Student: The target is a contact-dependent growth inhibition system immunity protein from Nocardioidaceae, with this sequence: MARDRIQELPRKSLSQLEGDDWGDAPDGATPLIKKVHALRHKPVSDLSDEDLRLLLGQGEGLQWLVPIALERLELDPCASGDMAPGALREQVARVSAEYWQRHAAERTRLESVPGCDEE

The starting nanobody, numbered sequentially along its chain, is: QVQLQESGGGLVQAGGSLRLSCATSTHTFSRYTFAWFRQAPGKEREFVAVLSWDGIPADYANSVKNRFTISRDNAKNTVYLQMNSLKPEDTAVYYCAAEEGGNVLIFPRRYKNWGQGTQVTVSS

Backbone model:
């Protein structure tokens, strides 16, 4: 039952979850701007580790994406996306203090994730 | 909350330079990420440059790379945008924005603190 509720979220995009469709990126937008516009239409369950890193770095969708990122990190603390090992954990740690003040249990989950030890 | 006030805009010929300033309130300047955005008539506000709270310029719009430089002076609680090799397409109202935290925010919606803007007009 709890597993089914989590999987129910995977079928919705941030645009659907927020009720806020940005549409297409403006002409001449940077690659990052274009990517974020596209990722807001992608089902959250389909977001790659790099997609999560990019969206979290923009402060987008924290209430839905932080729990997903924590699940990924609990399975693989070295999750990186396209960056160095551990890059996803580093990005989650940079989420605003305002978010963590309201989500203490998730902060504890992050602190319990082992460090990424490559060596 | 932080109050922001832009200055330094004006009329300049193509190829010229301007330096914009964004004076901030006396609160904890070092806890904020600062960015410049601009808005031409009939267009949406677009990203220009962002400066992380650690003082390292983190990103620039492709259209301004190698021409514009964002910087800050912590002693004066002021952020700057040095604009060189100006082009008519740089004509816009330029806005300073700030948000608490260290993320490099490139979208206007993530910023809660805005100045009133300063006009830059580049004649051909």

Where do they meet?

Tutor: The nanobody's CDR3 lies across the target's hydrophobic W22, L32, I33 and V36, the stretch from G57 to E60, and charged residues including E18, D20, R94 and E98. All structures here are modelled, and every verdict on binding is a prediction, not a measurement. Each design is compared with the template, the best design so far.

Student: Take V104→H with R110→Q, both in CDR3. V104's backbone hydrogen-bonds to the target's Q58. R110 rests on Q58 and G59, bonds to G59's backbone and forms a salt bridge with E60.

Tutor: The design scores below the template, with no reliable pose. Neutral glutamine cannot keep the salt bridge, which may matter, but the histidine could also be responsible.

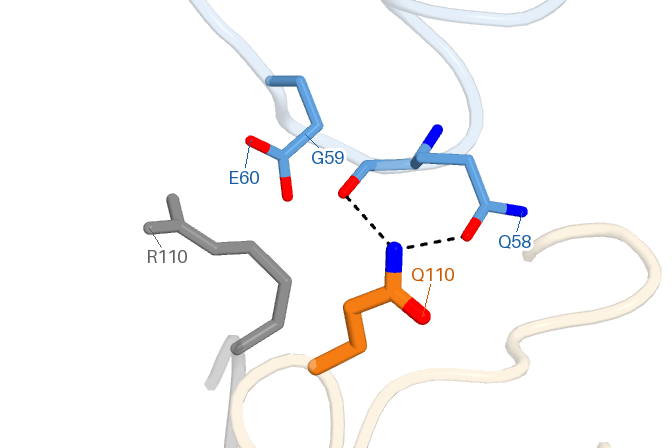
R110→Q beside the target's Q58, G59 and E60, with the old side chain gray, the new one orange and target residues blue. These views use one predicted model apiece and draw its polar contacts as dashes; a bond that most other predictions lack is treated as absent in the text.

Student: What about F107→G? This CDR3 ring touches the target's W22, I33, V36, H37 and Q58.

Tutor: It scores below the template, and the model cannot place it with confidence. Glycine removes the side chain and loosens the backbone, probably leaving a largely hydrophobic patch uncovered.

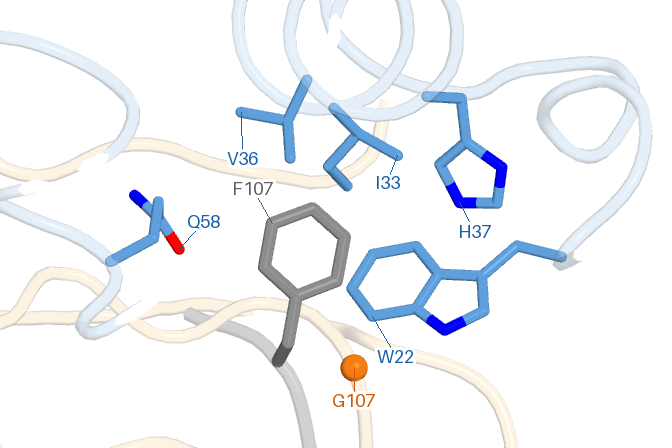
F107→G with the target's W22, I33, V36, H37 and Q58.

Student: Next door, I106 packs against the target's L32, I33 and Q58, and its backbone bonds to Q58. How does I106→L fare?

Tutor: Far above the template, so it is carried forward. Leucine keeps those contacts, and the nanobody's framework F47 now meets the target's T30. Moving the branch away from the backbone may let the nanobody settle more snugly.

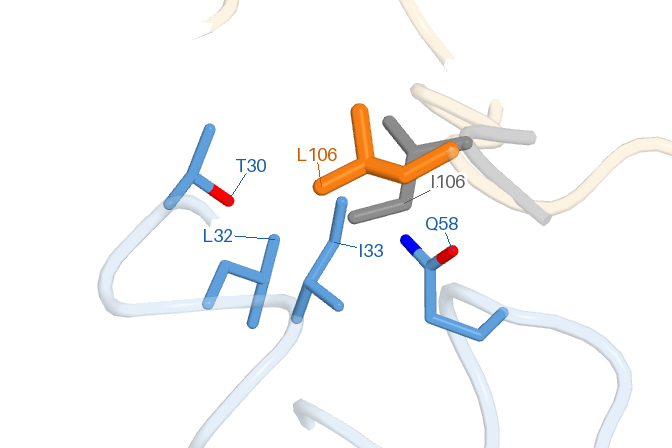
I106→L with the target's T30, L32, I33 and Q58.

Student: And L106→F, where leucine now lies on L32, I33 and Q58?

Tutor: That scores far below the template. Phenylalanine has the same partners, but F47 loses the target's T30. The ring may shift how the nanobody sits, though the contacts explain little of so large a drop.

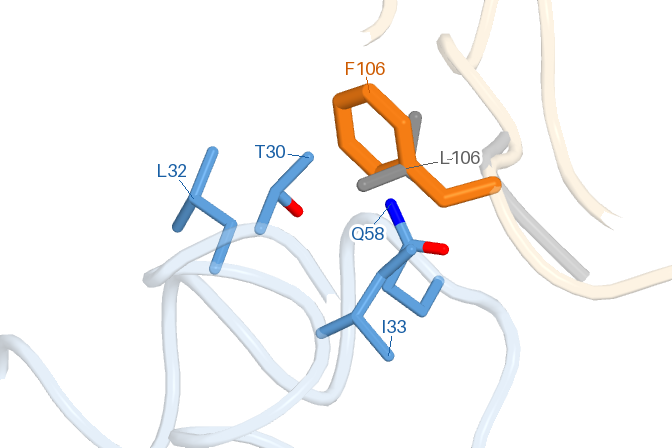
L106→F with the target's T30, L32, I33 and Q58.

Student: Suppose F107→L replaces the ring spanning W22, I33, V36, H37 and Q58.

Tutor: The score falls far below the template's. Leucine reaches only W22 and I33, and the nanobody's L106 slips off Q58. Hydrophobicity alone seems insufficient without the ring's breadth.

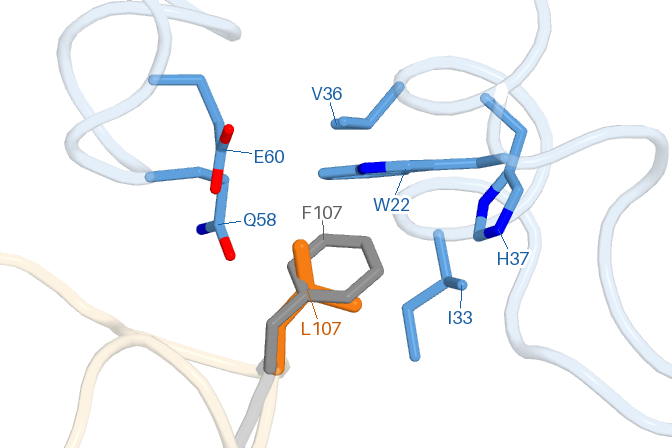
F107→L with the target's W22, I33, V36, H37, Q58 and E60.

Student: How about V104→R with L106→I? Both old residues bond to Q58 through their backbones, and leucine also touches L32, I33 and Q58.

Tutor: This lands far below the template, without a dependable pose. The starting design has I106 and does form an interface, so arginine is the likely cause of the lost pose, perhaps through its length or charge.

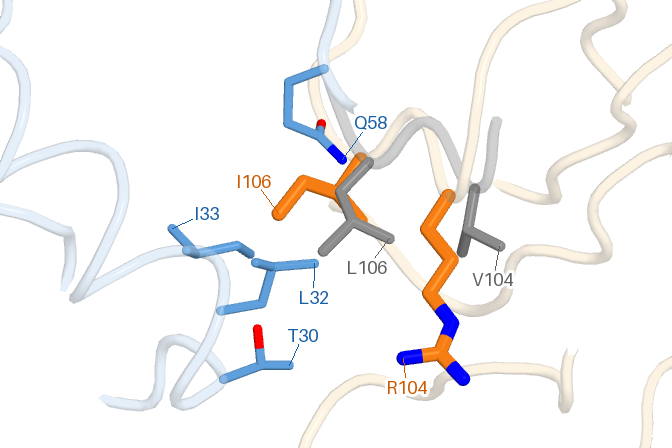
L106→I and V104→R near the target's T30, L32, I33 and Q58.

Student: At those same positions, with their Q58 bonds and leucine's packing, what do V104→T and L106→Y do?

Tutor: They score about level with the template, which stays. Both backbone bonds survive, and tyrosine covers L32 and I33 but no longer packs on Q58. Threonine resembles valine in shape, which may make it easy to accommodate. A ring can evidently fit at 106, though the contacts don't show why this pair fares better than phenylalanine.

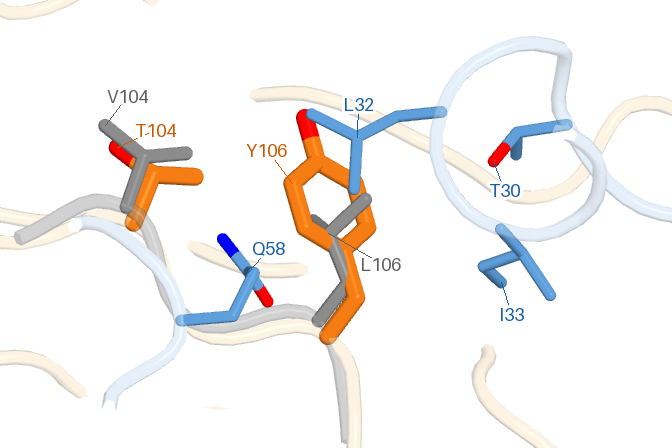
L106→Y and V104→T near the target's T30, L32, I33 and Q58.

Student: Consider D59→L in CDR2, where aspartate grazes the target's T30, with V104→F at the backbone link to Q58.

Tutor: The pair scores far below the template. The new leucine only brushes L32. F104 keeps the backbone bond, but the nanobody's N103 loses its bond to the backbone of the target's R94. Extra bulk may disturb the loop, though either replacement could be at fault.

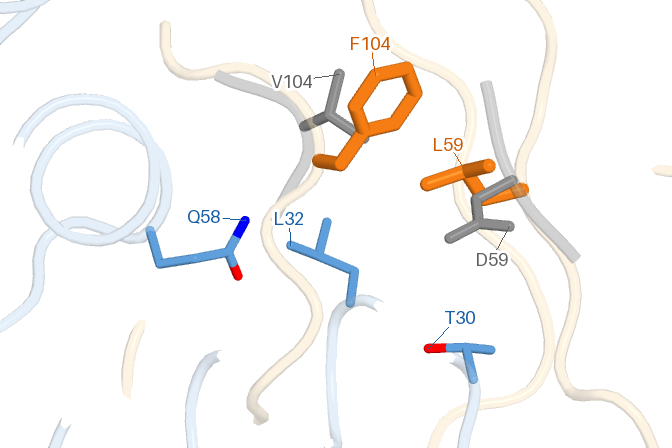
V104→F and D59→L near the target's T30, L32 and Q58.

Student: What happens with F107→W, again on the patch of W22, I33, V36, H37 and Q58?

Tutor: It comes out far below the template, and no convincing pose emerges. Tryptophan is still aromatic, but its double ring is probably too large for the space.

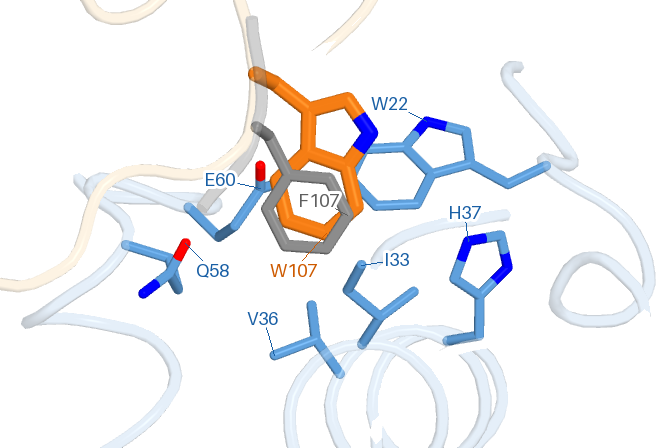
F107→W with the target's W22, I33, V36, H37, Q58 and E60.

Student: Now V104→A with R110→G. Valine's backbone holds Q58, while arginine engages G59 and E60.

Tutor: Their score is far below the template's. Alanine keeps the Q58 bond, but glycine makes no lasting contact. N103 loses the target's R94 backbone, while the nanobody's D54 gains a salt bridge to R94. Losing arginine's interactions plausibly contributes, although alanine's share is unknown.

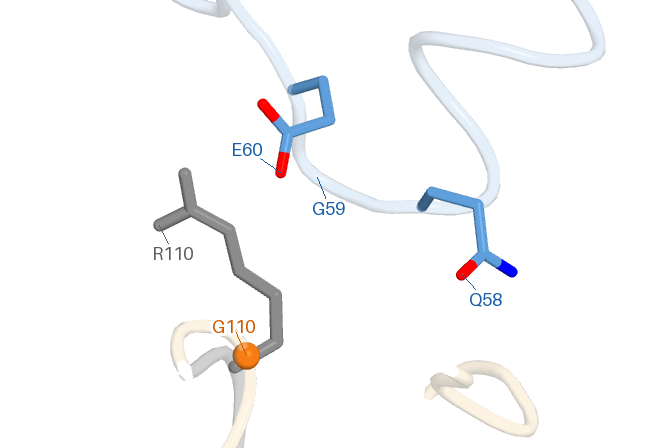
R110→G with the target's Q58, G59 and E60.

Student: And L106→N, in place of the leucine against L32, I33 and Q58?

Tutor: Far below the template, with its placement uncertain. Asparagine is close to leucine in size, but its amide prefers hydrogen-bond partners, which the side chains of L32 and I33 cannot supply. That mismatch is the likely reason.

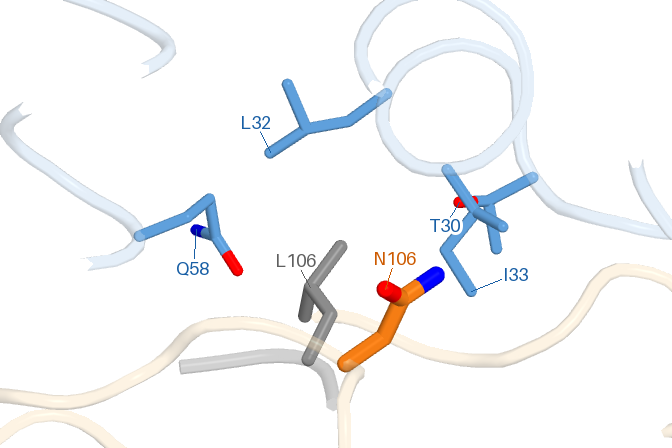
L106→N, laid onto the earlier design's pose, with the target's T30, L32, I33 and Q58.

Student: The nanobody's T33, in CDR1, has no steady contact. What if T33→A accompanies R110→K, at the position holding G59 and E60?

Tutor: The design scores far below the template. Alanine stays out of contact. Lysine preserves the hydrogen bond and salt bridge but loses the packing on G59, while N103 leaves the target's G57 and L106 stops packing on Q58. Arginine's flat tip may matter beyond its charge, or T33 may support the loop from within.

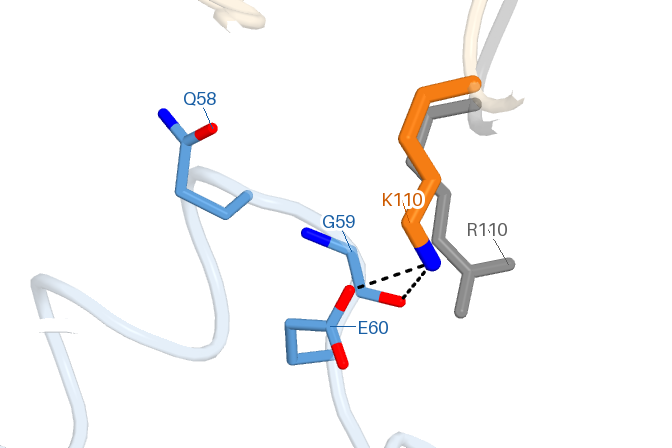
R110→K with the target's Q58, G59 and E60.

Student: How do V104→D and L106→M compare? The old pair bonds to Q58, with leucine also lying on L32, I33 and Q58.

Tutor: They fall far below the template. Both backbone bonds remain, and methionine trades Q58 packing for the target's T30. N103 bonds to R94 without holding its backbone, and D54 forms a salt bridge there. The new charge or methionine's flexibility may shift the loop, but their effects can't be separated.

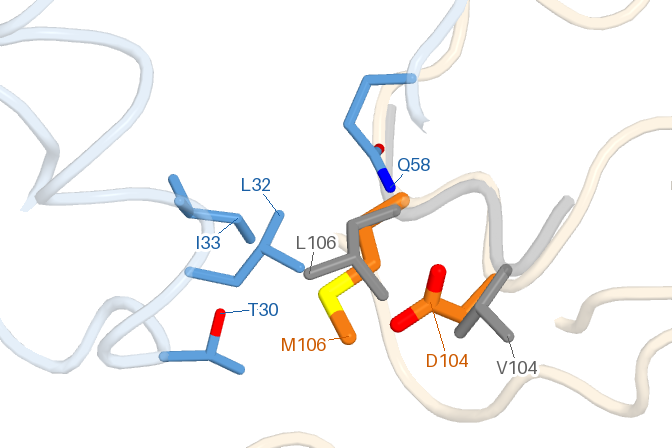
L106→M and V104→D near the target's T30, L32, I33 and Q58.

Student: Elsewhere in CDR3, G102 skims the target's R94 and L105 rests on Q58. What of G102→E with L105→Y?

Tutor: This scores above the template and takes its place. Tyrosine covers both G57 and Q58, although L106 gives up its Q58 packing. Glutamate still only skims R94, with no salt bridge. A flat ring may suit the backbone exposed at a glycine, and glutamate may add loose charge attraction, but neither can take sole credit.

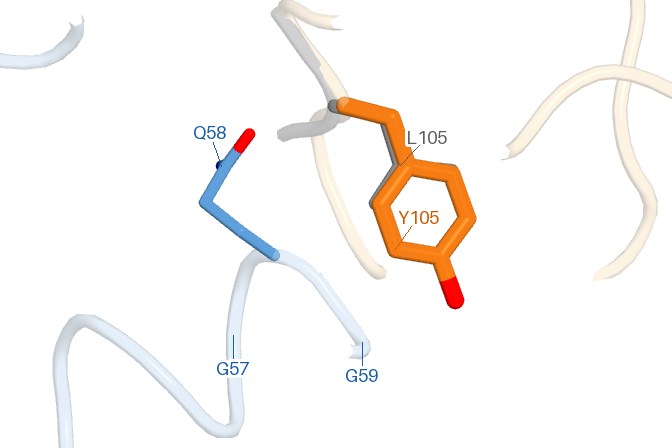
L105→Y with the target's G57, Q58 and G59.

Student: What does F107→I do where the ring meets W22, I33, V36, H37 and Q58?

Tutor: It scores far below the new template. Isoleucine touches only W22 and I33. The nanobody's N103 also loses G57, and its R109 loses salt bridges to E18 and E60, suggesting that the ring helps position the surrounding loop.

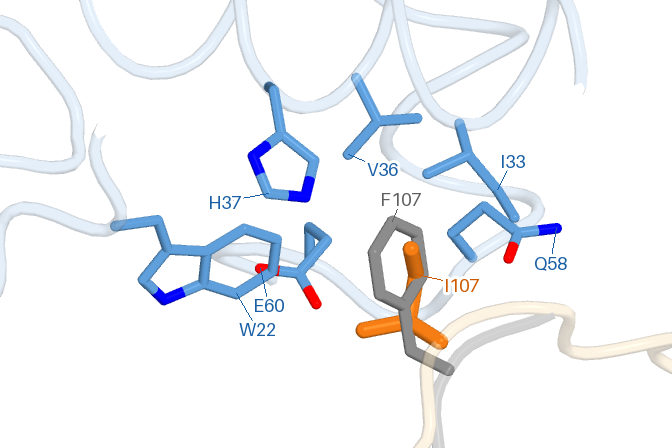
F107→I with the target's W22, I33, V36, H37, Q58 and E60.

Student: Which design comes out best overall?

Tutor: The one carrying G102→E, L105→Y and I106→L, which scores far above the start and has a confidently predicted interface: QVQLQESGGGLVQAGGSLRLSCATSTHTFSRYTFAWFRQAPGKEREFVAVLSWDGIPADYANSVKNRFTISRDNAKNTVYLQMNSLKPEDTAVYYCAAEEGENVYLFPRRYKNWGQGTQVTVSS

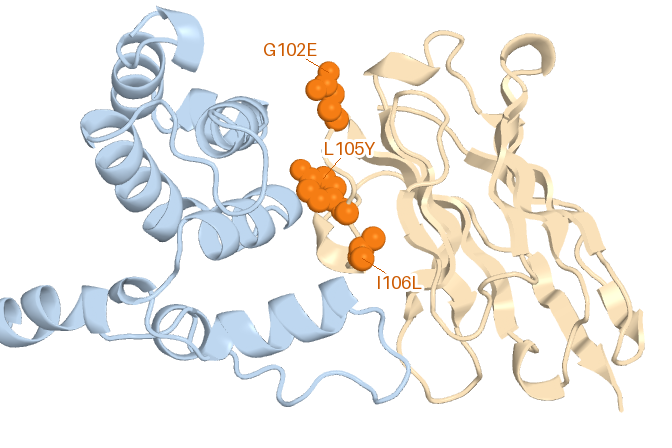
The whole final complex, with the target pale blue, the binder pale orange and side chains that differ from the start as orange spheres.

Student: So what does this target want from a binder?

Tutor: The predictions favor phenylalanine at 107, spanning the target's W22, I33, V36, H37 and Q58; every smaller or larger replacement tried scores below it. At 106 they favor leucine against L32 and I33. Tyrosine holds level there alongside T104, while isoleucine, phenylalanine and asparagine do much worse. The backbones of 104 and 106 bond to Q58, and valine or threonine appears to suit 104, where bulky or charged residues occur only in designs that score lower. Tyrosine at 105 covers G57 and Q58 and is favored together with E102.

Around that core, the best model has the binder's F47 on T30 and I33, N103 bonding to Q91 and R94, and R109 and K112 pairing with the target's acidic residues, all untested by replacement. Arginine at 110, on G59 and E60, looks worth keeping, though it is never replaced alone. Above all, the predictions argue against resizing the ring at 107 or putting a small polar side chain against L32 and I33.